Changing a minibinder against ribosomal protein bS6

The target is small ribosomal subunit protein bS6 from Chlamydiota.

Target sequence: MKKQKKQLYEGMFIISTHLSEDARNHALKRVTSKIETFDGKTEKVIEMGRKKLAYEIRMHKEGYYYLIYFNADTNILAELQREFHLNEDLLRFVLEKTDRVLESLEFKKLVETEG

Starting binder, 70 residues: GEEEEEELEEMMEKFLLELLRALRASYEEVKESAEEKGISEEEINEIVEERFEKNLERLEKKAKEELAAQ

Computed backbone of the complex, before any changes:
Amino acid sequence: MKKQKKQLYEGMFIISTHLSEDARNHALKRVTSKIETFDGKTEKVIEMGRKKLAYEIRMHKEGYYYLIYFNADTNILAELQREFHLNEDLLRFVLEKTDRVLESLEFKKLVETEG
Amino acid sequence: GEEEEEELEEMMEKFLLELLRALRASYEEVKESAEEKGISEEEINEIVEERFEKNLERLEKKAKEELAAQ
């Protein structure tokens, strides 16, 4: 059995504001499902809401930010990053090693606008 | 060209990573201070979210400055 979790990771993911709410939720599910496909385990997803981008990306000035904690073997991280890079619904993402989940962190400004 | 696009991509990844690191540092700093002052978890989160938005503004300005220098 190769279900060992070797390292906790923290990732910040930015999803397109051009998606409907349902499409955005599906895009988020695809991110977490991909982690599971590589034998990772999602520990927590923190919805940060719609925020400005530091930089305009593909005609977006804002994005929906998510903070995701997951455990995965370090040796699959490059493949996982490649898969995320191919995901067109992700404007940007970064991953970094960490040693703990920010369990009580919550964002309140989750403004949703009717499309 | 291609070199400029790669430099832009590297800058954007660097800024997002800096933003991620700042978020964690901000939360840990505010939570540590909250134990001394009796600040509620709700107030901790409000402060952290405000700092995140200020960091976004700072990085947006920094990105414009670095692009202007090219």

All structures and binding changes here come from a model's predictions, not from measurements.

The first mutant is L16F+E28D, on the binder's first helix. L16 rests against the target's M12, I14, R92, F93 and V94, while E28 grazes the target's R100. The mutant is predicted to bind about as strongly as the parent sequence, meaning the best design so far, and is not kept. F16 trades the target's F93 for Y65, and D28 forms a salt bridge with R100. This largely hydrophobic patch seems to have room for a ring without rewarding it.

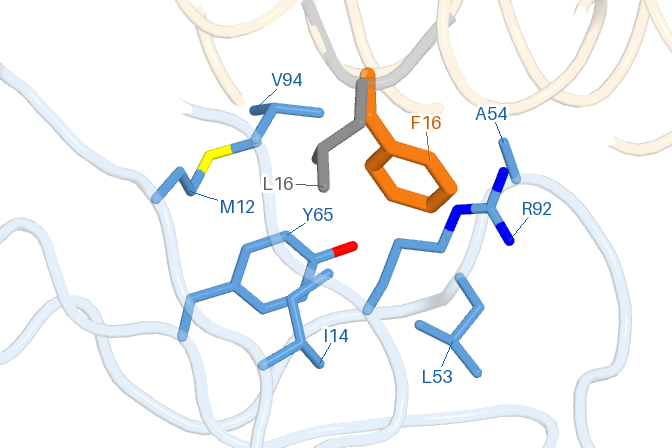
L16F near the target's M12, I14, Y65 and V94, with the old side chain gray, the new one orange and target residues blue. These views use one predicted model apiece and draw its polar contacts as dashes; the discussion ignores those that don't recur across predictions.

In L8I+E9D, the original leucine lies against the target's Y55 and the glutamate pairs with the target's R92. The prediction classes this mutant as neutral for affinity. I8 loses Y55, while D9 keeps the salt bridge. New contacts nearby, such as binder F15 with target A54, may make up the difference.

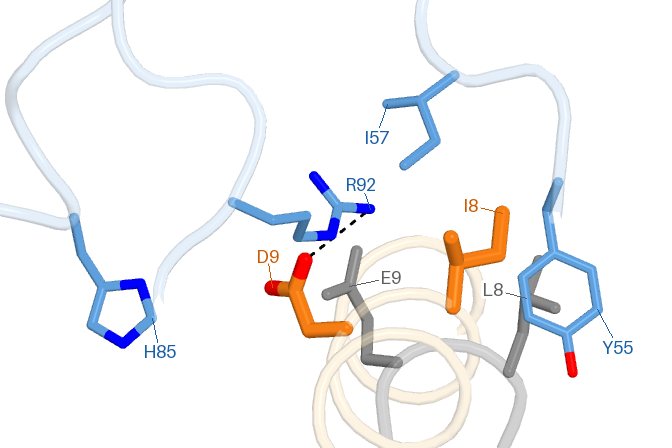
L8I+E9D with the target's Y55, I57 and R92.

E9I replaces that same partner of the target's R92 with a branched hydrophobic residue. The model estimates that binding is essentially unchanged. The salt bridge goes and I9 hardly reaches R92, which suggests that a charge at position 9 is dispensable.

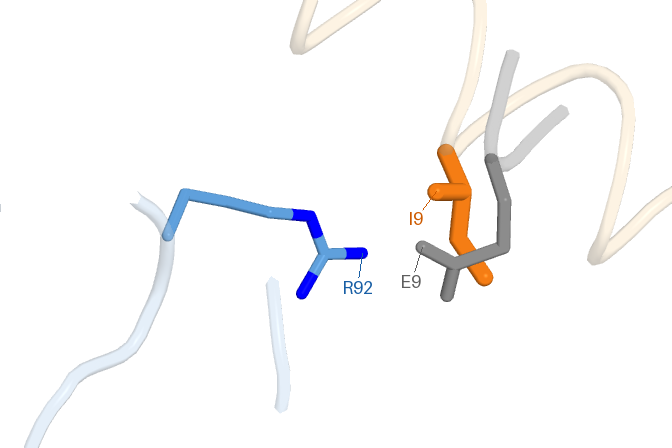
E9I beside the target's R92.

Consider E42K, which reverses the charge of a second-helix residue paired with the target's K108. Relative to the parent sequence, predicted affinity is neither raised nor lowered. K42 finds no lasting partner. The original pair probably contributes little, as is common for salt bridges exposed to water.

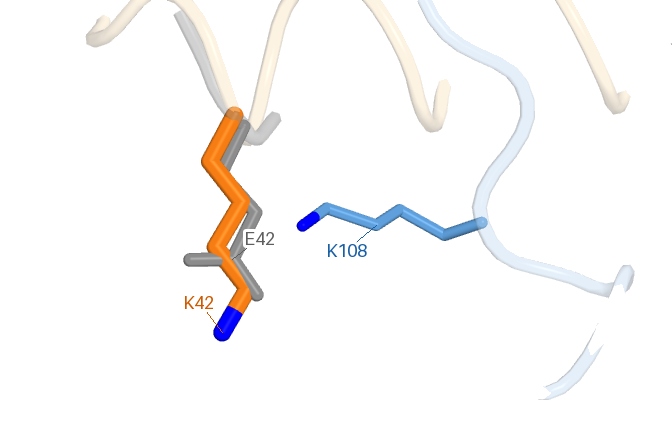
E42K beside the target's K108.

L20Y+L67V changes two binder leucines: L20 sits against the target's E10, M12 and V94, and L67 against its Y55. The computed effect on binding is strongly unfavorable. Y20 hydrogen bonds to E10 but loses V94, V67 nearly leaves Y55, and binder R24 loses its hydrogen bond to the backbone of target R100. The bulky tyrosine may disturb R24's neighborhood, though the two changes cannot be separated.

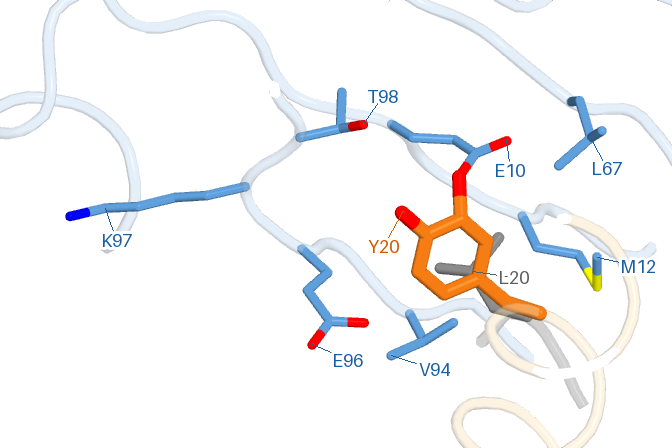
L20Y among the target's E10, M12, V94 and E96.

L59F enlarges a second-helix residue that only brushes the target's A54. The bottom line is that predicted binding is unaffected. F59 makes no more of that contact than leucine does, so the position appears too peripheral for extra bulk to help.

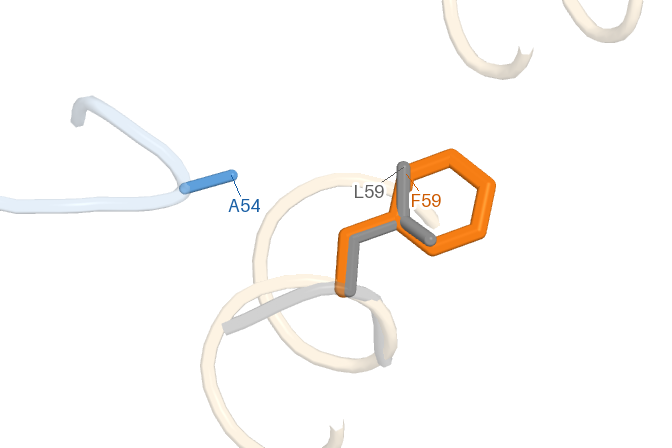
L59F near the target's A54.

R21N+E49M alters two salt-bridging residues. Binder R21 pairs with target E96, while binder E49 pairs with target K51, touches F107 and hydrogen bonds to the backbone of K108 and K109. This mutant is expected to bind less strongly than the parent sequence. N21 scarcely reaches E96, and M49 touches only the target's M48. Losing polar links on both helices is a plausible cause, with neither change singled out.

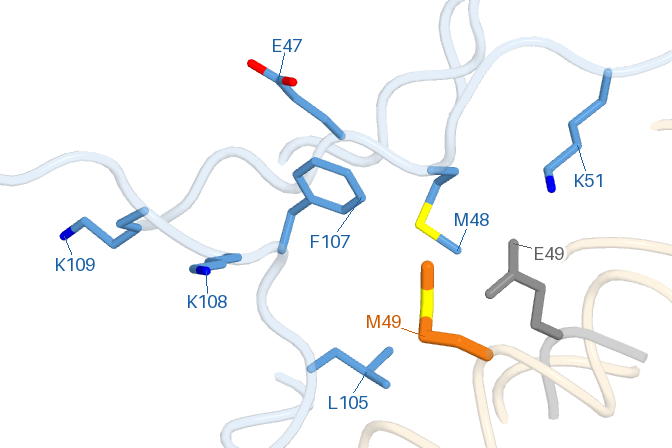
E49M with the target's M48, K51, F107, K108 and K109.

In Y27F+E53M, the tyrosine lies on the target's L102 and L105, and the glutamate pairs with its K51 and K109. The modelled result is affinity-neutral. F27 keeps both leucines and adds the target's S104, while M53 still leans on K51 without the charge pairs. The ring at position 27 seems to do the job without its hydroxyl.

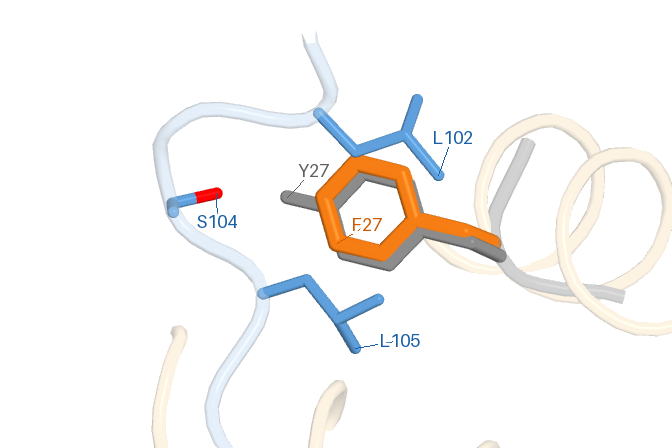
Y27F against the target's L102, S104 and L105.

L8F+L23P changes the binder leucine that touches target Y55 and another, within the first helix, that touches target L105 and F107. The model estimates that binding is greatly diminished. It cannot place the binder reliably, so there are no new contacts to read. Proline lacks the backbone hydrogen that a helix needs and is the natural suspect, but L8F is not tested alone.

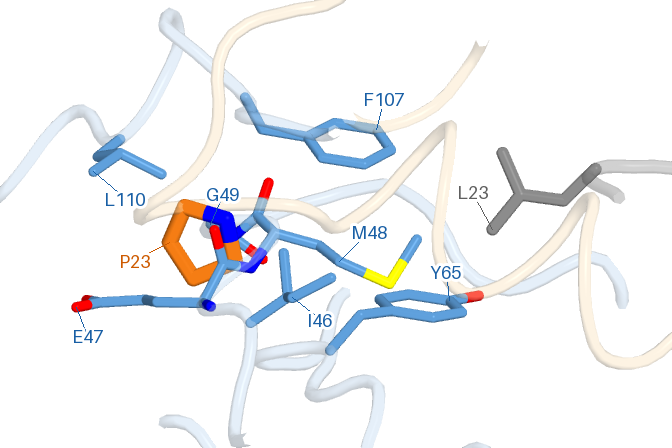
L23P overlaid on the parent sequence's pose, near the target's M48, Y65 and F107.

Take E9L, another replacement for the glutamate paired with the target's R92. Predicted affinity is raised, and this mutant becomes the parent sequence. L9 nestles against the target's I57 and R92, while binder E13, one helical turn along, takes over the salt bridge. Isoleucine made neither the I57 contact nor a gain, so shape probably matters as well as hydrophobicity. Leucine branches farther from the backbone, which may let it fill this spot.

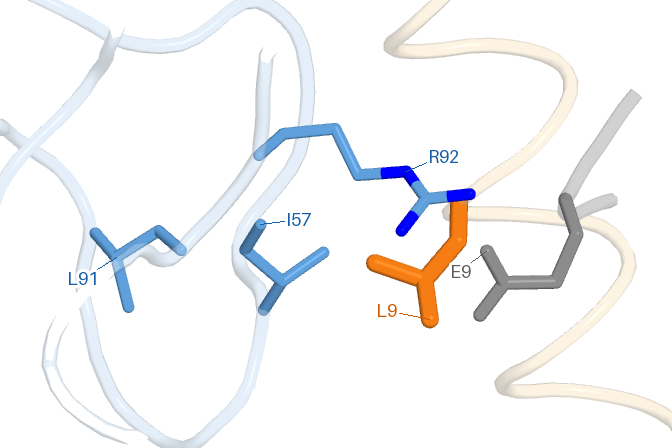
E9L with the target's I57, L91 and R92.

K64R, made on the new parent sequence, changes a lysine that skims the target's A54 and Y55. The call on predicted binding is neutral, and the change is left behind. R64 hydrogen bonds to the backbone of A54, but such a bond may do little more than replace one with water.

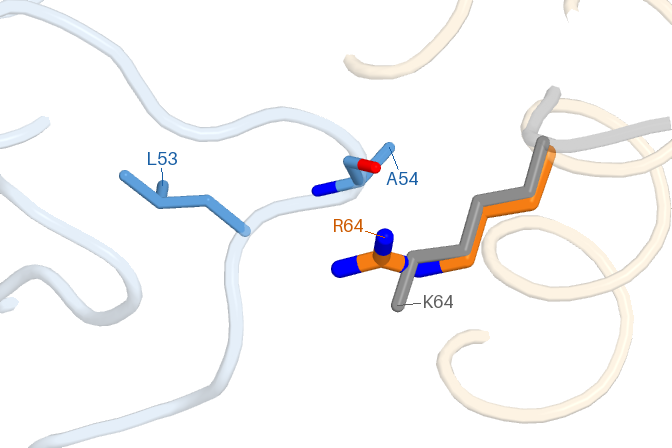
K64R beside the target's L53 and A54.

E13K+K64R combines that change with a charge reversal at binder E13, which touches the target's V94 and pairs with its R92. The upshot is poorer predicted binding. K13 keeps V94 but loses R92, and R64 makes only glancing contacts. Since K64R alone is neutral, E13K is the likely cause, presumably because it puts a positive charge where the arginine had a negative partner.

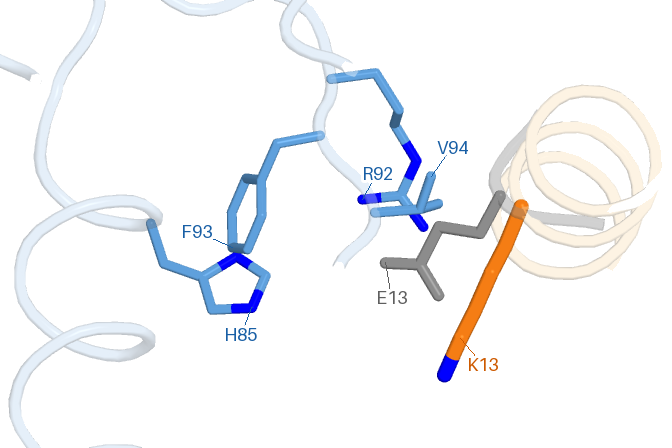
E13K near the target's R92, F93 and V94.

In E5K+R24E, binder E5 has no stable contact. Binder R24 forms a salt bridge with the target's E10 and hydrogen bonds to its T98 and the backbone of R100. The mutant is predicted to bind far less strongly than the parent sequence. No dependable bound arrangement emerges. A glutamate at 24 would face the like charge of E10 and could not donate arginine's hydrogen bonds, a likely explanation even though E5K may contribute.

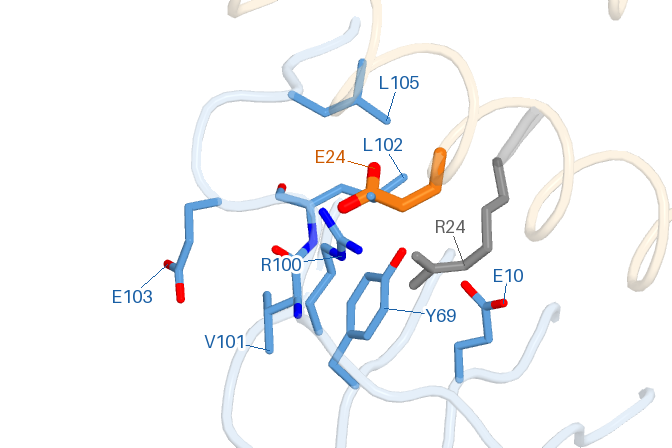
R24E overlaid on the parent sequence's pose, near the target's E10, R100 and L102.

M11L+E49Y changes a methionine lying on the target's Y55 and a glutamate that, in the current parent sequence, rests on the target's F107. The prediction puts this mutant in the neutral class. L11 keeps Y55. Y49 hydrogen bonds to the target's K51 and M48 backbone, and spreads across F107, L110, V111 and E114. Meanwhile binder L19 and L20 lose the target's M12, so gains in one place may be cancelled in another.

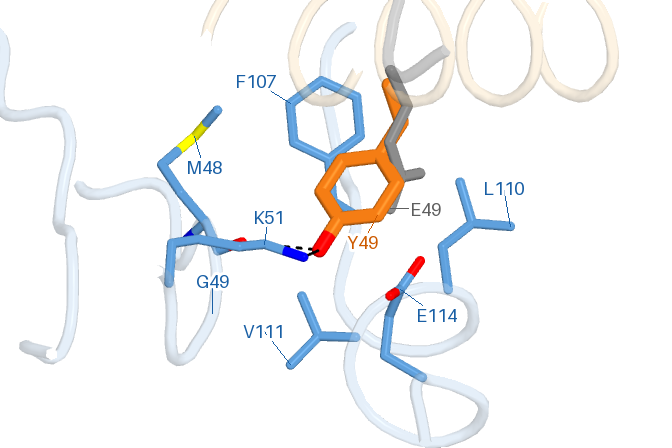
E49Y among the target's M48, K51, F107, L110, V111 and E114.

L17S puts a small polar residue in place of a leucine lying against the target's E96. By the model's estimate, binding weakens. S17 does hydrogen bond to E96, but that apparently fails to replace leucine's broader contact. Serine is also less favorable in a helix.

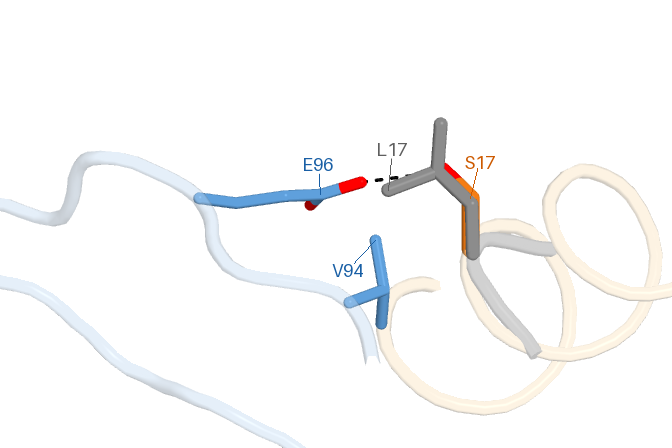
L17S with the target's V94 and E96.

Now consider M12D+E13K. Binder M12 lies among the target's L53, A54, Y55, I57 and R92, and binder E13 pairs with that arginine. Predicted affinity is lower than for the parent sequence. D12 gains a salt bridge to R92 but gives up L53, A54 and I57, while K13 only grazes the target's V94. Aspartate seems a poor match for this hydrophobic loop, although E13K could account for the decline by itself.

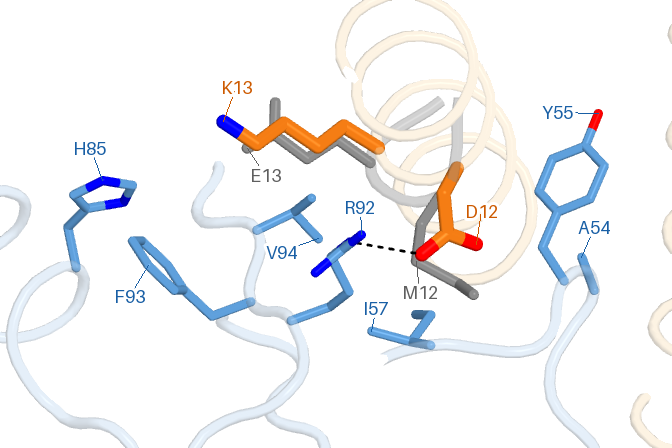
M12D+E13K with the target's A54, Y55, I57, R92 and V94.

E53N shortens and neutralizes a binder residue paired with the target's K51. In short, modelled binding is unaffected, and the parent sequence stays. N53 hydrogen bonds to K51, which appears to be an adequate substitute for the salt bridge.

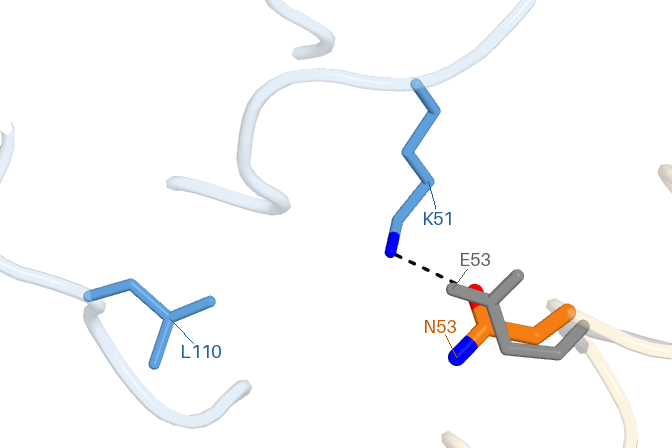
E53N with the target's K51 and L110.

E53N+E60G repeats that change and also removes the side chain of binder E60, which rests on the target's K52. This mutant is predicted to bind more strongly than the parent sequence, and both changes are kept. N53 again hydrogen bonds to target K51, and G60 has only a faint contact with target A54. The comparison with E53N points to E60G, alone or in combination, but the contacts do not explain the gain.

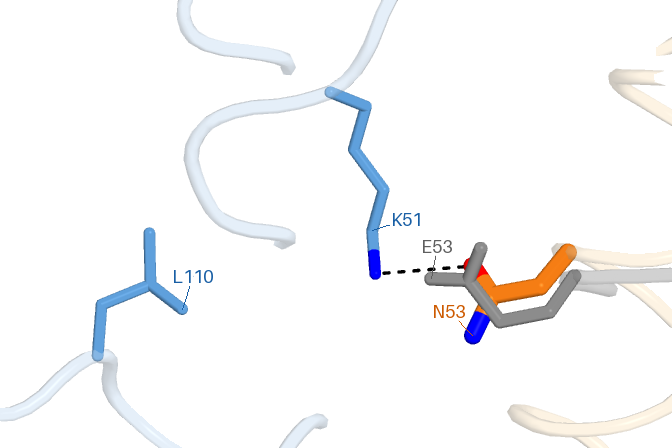
E53N, from E53N+E60G, with the target's K51 and L110.

The best design overall carries E9L+E53N+E60G. Its interface is modelled with confidence, and it is predicted to bind better than the starting binder.

Final sequence: GEEEEEELLEMMEKFLLELLRALRASYEEVKESAEEKGISEEEINEIVEERFNKNLERLGKKAKEELAAQ

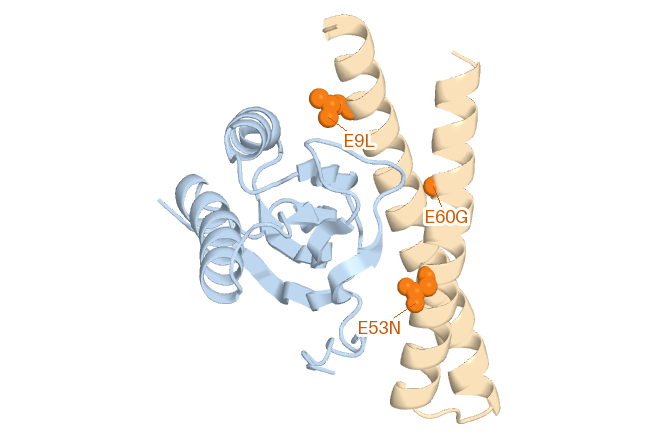
The whole final complex, with the target pale blue, the binder pale orange and the side chains changed by E9L+E53N+E60G as orange spheres.

The predictions favor a binder whose first helix presents a long hydrophobic face. Binder L8, M11 and M12 gather around target Y55, binder L16, L19 and L20 cover the strands bearing target M12, I14 and V94, and binder L23 and an aromatic ring at 27 meet the loop holding target L102, L105 and F107. Leucine is preferred at 9, and does better than serine at 17.

Along that face, the predictions favor matched charges: binder E13 for target R92, R24 for target E10 and possibly R21 for target E96, though the evidence comes from double mutants. The second helix contributes N45's hydrogen bonds to the target backbone and F52's hydrophobic contacts, neither tested by a change. It is more permissive at 42, 53, 59 and 64, and does best with N53 and G60 together.

The predictions argue against a positive charge at 13 and, less cleanly, against a negative charge at 12 or 24, tyrosine at 20, proline within the first helix, and removing the polar links at 21 and 49 together. An added hydrogen bond or salt bridge is not enough by itself to improve predicted binding, especially when it costs existing packing.